Designing a minibinder for a receiver domain

The binding site on the Cyclic-phosphate processing Receiver domain-containing protein mixes acidic and basic side chains with aromatic rings, leucines and exposed backbone. A binder, here a 70-residue helical minibinder, has to make up for the water it displaces from this varied surface. All structures and binding effects described here are computer predictions, not measurements.

Target sequence: MKVFLDDERATPDGWTHVYWPDEAIRLLELGGVEEISLDHDLGDDDRGTGYDIVLWIEDAVALRGFRPPKNTVHSANASAREKMLAGVRTIERLATNQENRVGAR

Starting binder, the first working design: MTVEEALERVRAINQVRAEATRYLERARREGREDDPSYPLYEMLGGPEYKEEAKDRTDAVLDEVEAEEAA

Modelled complex:
Amino acid sequence: MKVFLDDERATPDGWTHVYWPDEAIRLLELGGVEEISLDHDLGDDDRGTGYDIVLWIEDAVALRGFRPPKNTVHSANASAREKMLAGVRTIERLATNQENRVGAR
Amino acid sequence: MTVEEALERVRAINQVRAEATRYLERARREGREDDPSYPLYEMLGGPEYKEEAKDRTDAVLDEVEAEEAA
């Protein structure tokens, strides 16, 4: 499943439109998500933003060995995009270190 | 319900808003905001249906998660 997290934009063909961070996280927990593309601003910051998903994935990889999906960011908000992309790079680094550690043994 | 069935149901629930959003983007680009159907699609792409879709999605996920936790 490819997940497109956005509250306003048209979803690309072949992608599943998801509106809320908690929905996306619960789908990730089920293990069926292959790729996720994230907007930051979803219309209600009290229900979370796309950044909450980045943080959740980072913690899951670091603490529980979660295998992350491919992560992209499609937010037009420059500062949000920068912090989300930094988090995505951290996720990739953690996942690579985890794989190298298993492979090195 | 299987994880695969749950994912399909979530996809179907959210497809209504995705289709409405595509219509709205096209109508705005083409200057057709006066179409008689436009207010209906604004509702389907708006906050009320977004809440209904979340409630339905949560119910599907609650069901499959309860089965996996058992």

1. Binder Glu65, in helix 3, forms a salt bridge with target Arg26 but lies near the like charge of Glu29. What does E65M do? Result: The mutation is computed to be neutral and is not kept. Met65 rests against target Arg26 and Leu30, so nonpolar contact may offset the lost salt bridge.

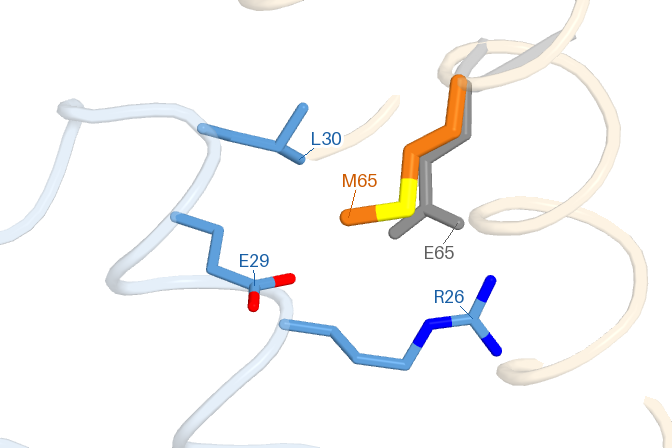
E65M beside target Arg26, Glu29 and Leu30, with the old side chain gray, the new one orange and target residues blue. Each close-up shows one of several predicted models, with close polar atoms joined by dashes; a bond that most other predictions lack is treated as absent in the text.

2. Binder Lys54, in helix 3, lies against target Trp20 and Glu23 and pairs with Asp22. How does K54Y fare? Result: It is computed to be unfavorable and is dropped. The binder can no longer be placed reliably, perhaps because a neutral ring cannot complement this acidic patch.

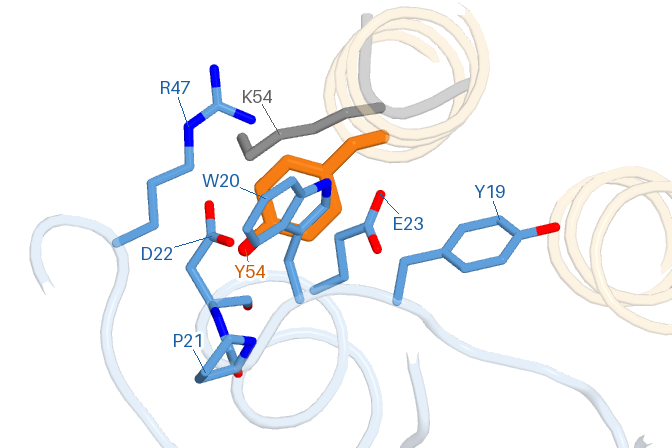
K54Y laid onto the earlier design's pose, near target Trp20, Asp22 and Glu23.

3. Binder Thr21, in helix 1, only grazes target Glu8, Arg9 and Ala10. What follows from T21L? Result: This step is computed to be favorable, and T21L enters the working design. Leu21 packs against target Glu8, probably because it reaches farther than threonine. Elsewhere, hydrogen bonds form to target Tyr19 and Glu23, while the contacts lost include one from binder Glu25 to the target's Ala10 backbone.

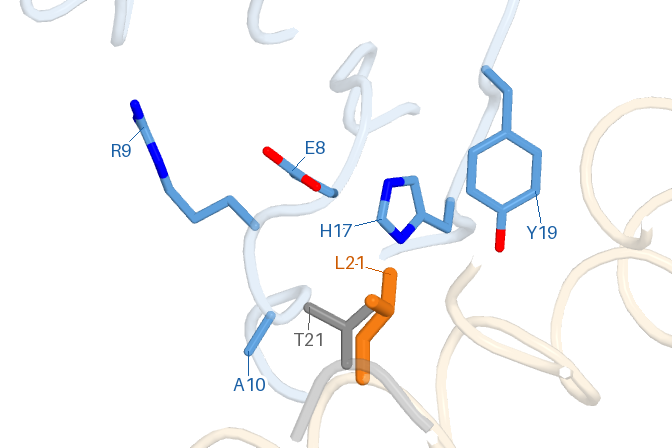
T21L beside target Glu8, Arg9 and Ala10.

4. Binder Ala18, in helix 1, touches target His17 and makes a backbone hydrogen bond to Tyr19. What is the effect of A18S? Result: It is computed to be favorable and is carried forward. Ser18 keeps both contacts and adds a hydrogen bond to target His17, suggesting that a small hydroxyl suits this polar spot. Binder Arg22 and Glu25 also gain hydrogen bonds to the nearby target loop.

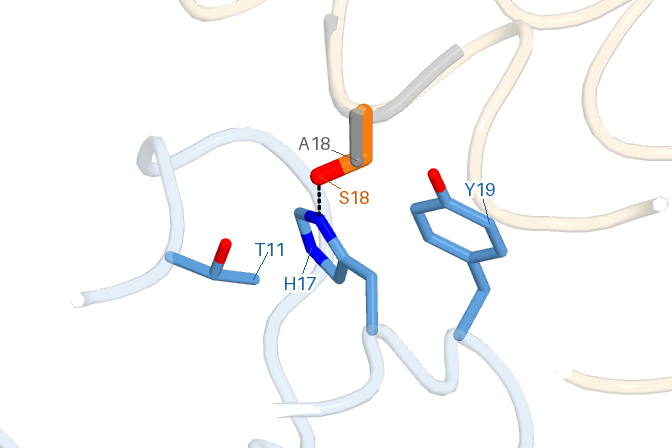
A18S with target Thr11, His17 and Tyr19.

5. Binder Glu51, in helix 3, contacts target Trp20 and forms a salt bridge with Arg47. What happens with E51P? Result: The mutation is computed to be strongly unfavorable and is discarded. No dependable binding arrangement emerges. Proline removes the charge and tends to disrupt helices, and either could be responsible.

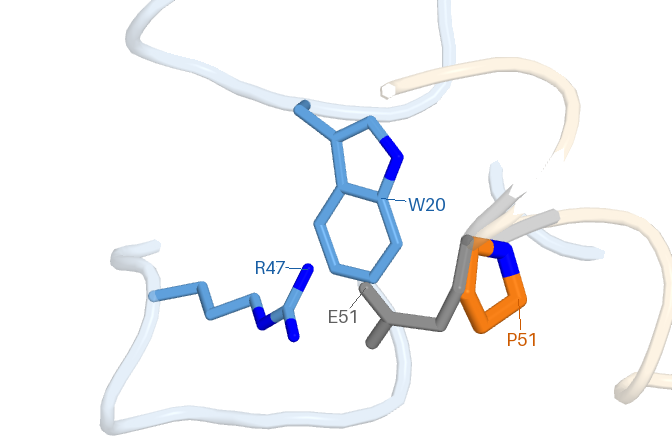
E51P near target Trp20 and Arg47.

6. In binder helix 1, Asn14 hydrogen-bonds with target His17, Tyr19 and Glu23, while Leu21 meets target Glu8. How do N14V and L21Y fare together? Result: The pair is computed to be unfavorable and is left out. The binder docks differently, with Val14 on target Asp59 and Leu63, and Tyr21 on target Ile25 and Trp56. Losing asparagine's polar side chain may contribute, but the two effects cannot be separated.

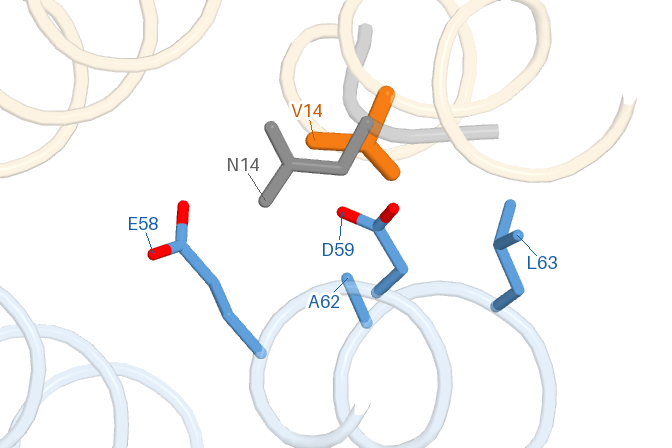
N14V near target Asp59 and Leu63, with the old binder laid onto the variant's pose.

7. Binder Lys54 now touches target Trp20 and pairs with Asp22. What does K54D do? Result: This charge reversal is computed to be highly unfavorable, so lysine stays. The binder shifts, Asp54 meets target Arg89, and binder Asn14 loses its hold on target His17 and Tyr19. Repulsion from target Asp22 plausibly makes this costlier than tyrosine.

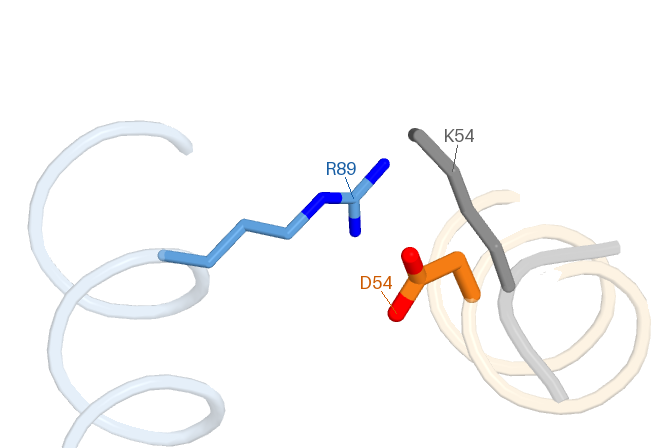
K54D near target Arg89, with the old binder laid onto the variant's pose.

8. Binder Leu21 rests on target Glu8, and its neighbor Arg22 touches target Ala10 and hydrogen-bonds to Thr11. What comes of L21F with R22V? Result: The combination is computed to be strongly unfavorable and is dropped. The binder's placement becomes uncertain. The bulky ring, the loss of arginine's hydrogen bonds, or both may be the cause.

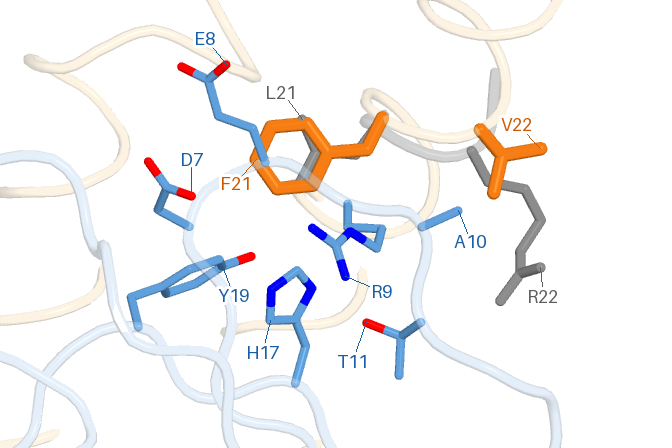
L21F and R22V beside target Glu8, Ala10 and Thr11.

9. Binder Arg17, in helix 1, lies against target Tyr19 and hydrogen-bonds to the Asp7 backbone. How does R17P compare? Result: It is computed to make little difference, and the working design stands. Pro17 keeps only the Tyr19 contact, while binder Lys50 trades its salt bridge with target Asp7 for a bond to that residue's backbone and leaves target Trp20 and Leu42. These contacts do not explain why a helical proline is tolerated.

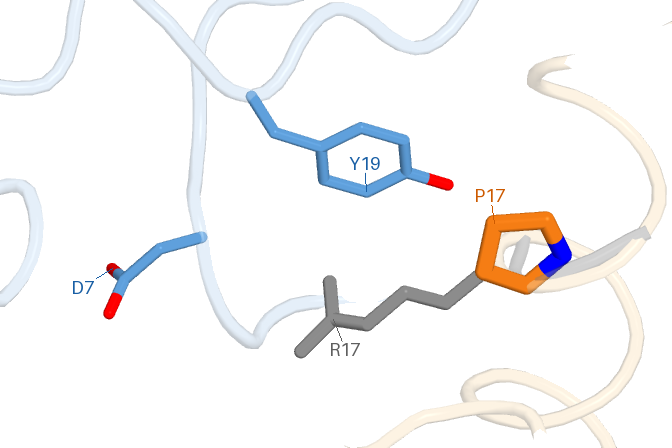
R17P with target Asp7 and Tyr19.

10. Binder Glu65 still pairs with target Arg26, close to Glu29. What does the shorter acid of E65D do? Result: The step is computed to be unfavorable and is not kept. Asp65 retains the salt bridge, so charge alone seems insufficient and reach may matter. Binder Lys54 also comes near the like charge of target Arg47.

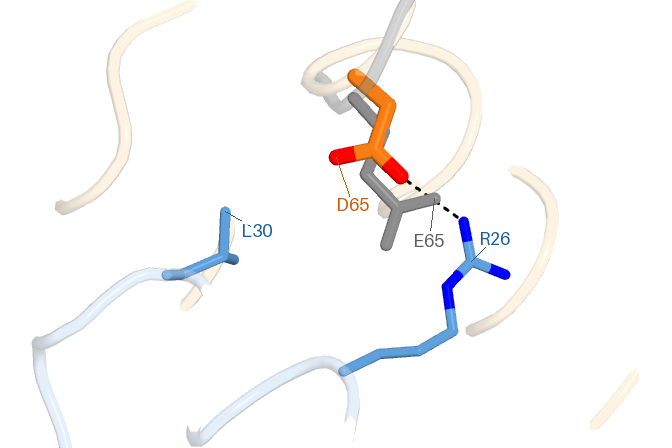
E65D beside target Arg26 and Leu30.

11. What if E65W replaces that same partner of target Arg26 with a large ring? Result: Tryptophan is computed to be unfavorable, and glutamate remains. Trp65 lies against target Glu29 and Leu30, and binder Lys54 again nears target Arg47. Unlike flexible methionine, the ring gives up contact with target Arg26, which may explain the difference.

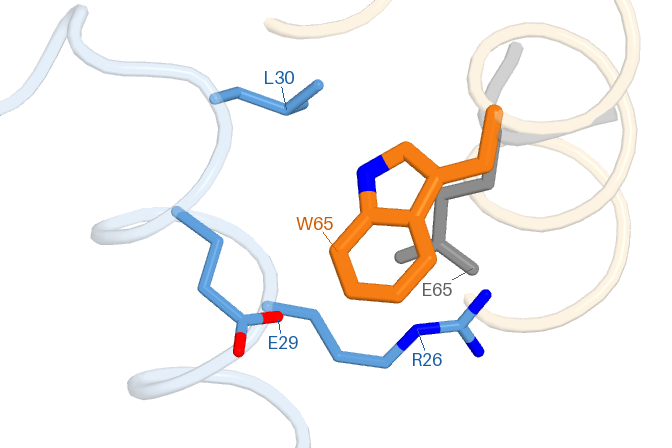
E65W with target Arg26, Glu29 and Leu30.

12. Binder Lys50, in helix 3, pairs with target Asp7, touches Tyr19 and Trp20, and hydrogen-bonds to the Leu42 backbone. Binder Lys54 engages target Trp20 and Asp22. What do K50F and K54Q do? Result: Together they are computed to be very unfavorable and are discarded. The binder adopts another orientation, with Phe50 brushing target Glu82 and Gln54 against target Arg89. Removing both positive charges probably spoils the match to the original site.

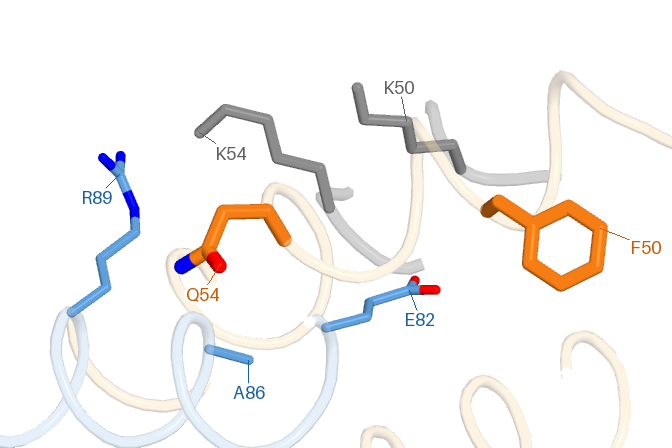
K50F and K54Q near target Glu82, Ala86 and Arg89, with the old binder laid onto the variant's pose.

13. In binder helix 1, Leu7 touches target Met1, and Ser18 bonds with target His17 and Tyr19. How does L7F with S18N turn out? Result: The pair is computed to be unfavorable and is not adopted. Phe7 spreads over target Met1, Thr16, Leu27 and Val33, while Asn18 bonds to the target's Thr11 backbone in place of serine's partners. The losses at position 18 may outweigh the added packing, though neither mutation is tested alone.

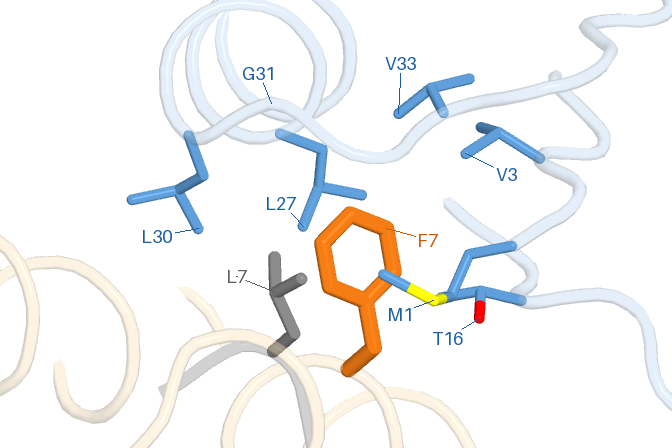
L7F among target Met1, Thr16, Leu27 and Val33.

14. Binder Glu65 sits between attraction to target Arg26 and repulsion from Glu29. What does the uncharged amide of E65N bring? Result: It is computed to be unfavorable, leaving the working design unchanged. Asn65 scarcely reaches target Arg26 and Leu30, apparently offering neither glutamate's salt bridge nor methionine's packing.

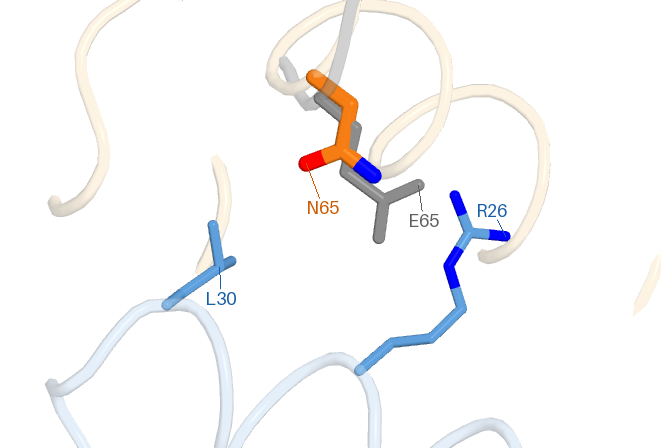
E65N near target Arg26 and Leu30.

15. Binder Leu21 contacts target Glu8, and binder Glu51 engages target Trp20 and Arg47. What follows from L21I plus E51K? Result: This step is computed to be strongly unfavorable and is dropped. Ile21 only skims the target loop, binder Arg22 loses contacts there, and Lys51 finds no lasting partner. Repulsion from target Arg47 and poorer loop packing could both contribute.

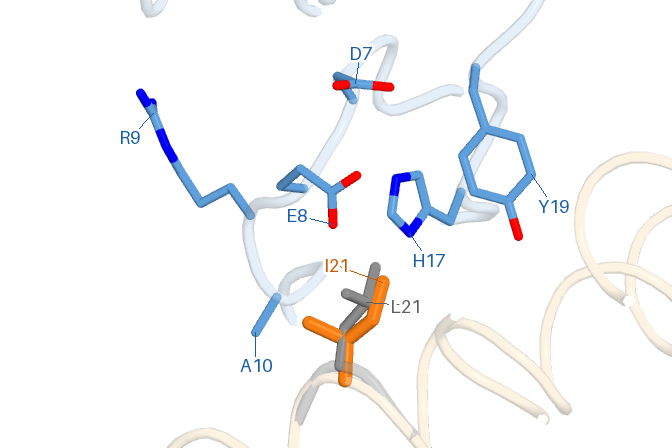
L21I beside target Glu8, Arg9 and Ala10.

16. Binder Leu7 touches target Met1, whereas binder Met43, in helix 2, has no consistent target contact. What do L7K and M43K do? Result: The pair is computed to be favorable and joins the working design. Lys7 still touches target Met1 and adds a hydrogen bond to the Gly31 backbone, while Lys43 finds no regular partner on the target. Binder Ser18 gains bonds to target Thr11, although some packing on target Leu27 and Trp20 is lost. The new hydrogen bonds may help, but neither mutation can be credited alone.

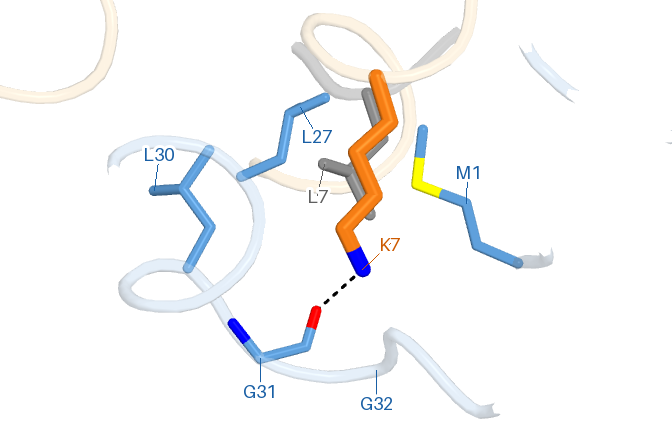
L7K near target Met1, Gly31 and Gly32.

The best design of the series carries L7K, A18S, T21L and M43K. It is computed to be far more favorable than the start, and its interface is predicted with confidence.

Final sequence: MTVEEAKERVRAINQVRSEALRYLERARREGREDDPSYPLYEKLGGPEYKEEAKDRTDAVLDEVEAEEAA

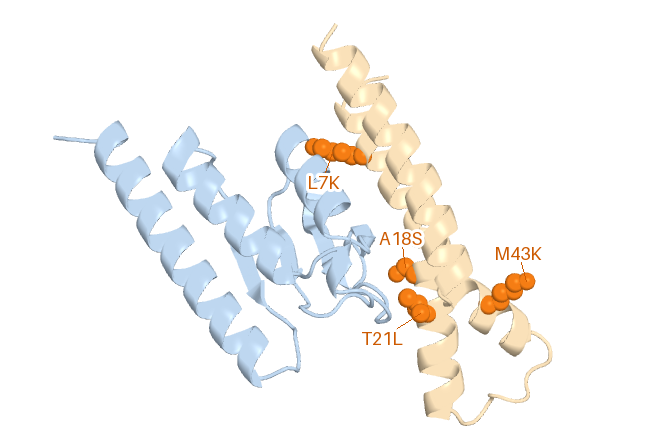
The final complex, with the target pale blue, the binder pale orange and side chains that differ from the start as orange spheres.

The predictions favor a binder that meets this target with helices 1 and 3. On helix 1, they favor Asn14 and a small hydroxyl at position 18 for hydrogen bonding around target His17 and Tyr19, with binder Leu21 and Arg22 against the target loop from Glu8 to Thr11. Lysines at binder positions 7 and 43 are supported only as a pair.

On helix 3, the predictions favor complementary charges: binder Lys50, Glu51 and Lys54 face target Asp7, Arg47 and Asp22, respectively, and binder Asp58, Asp62 and Glu65 surround target Arg26. Position 65 appears to need a long, flexible side chain, either glutamate or methionine. The computed outcomes argue against replacing binder Lys54, putting proline at 51, or using a short or bulky residue at 65. Aromatics or isoleucine at 21 and lysine at 51 are also suspect, though each appears only alongside another mutation.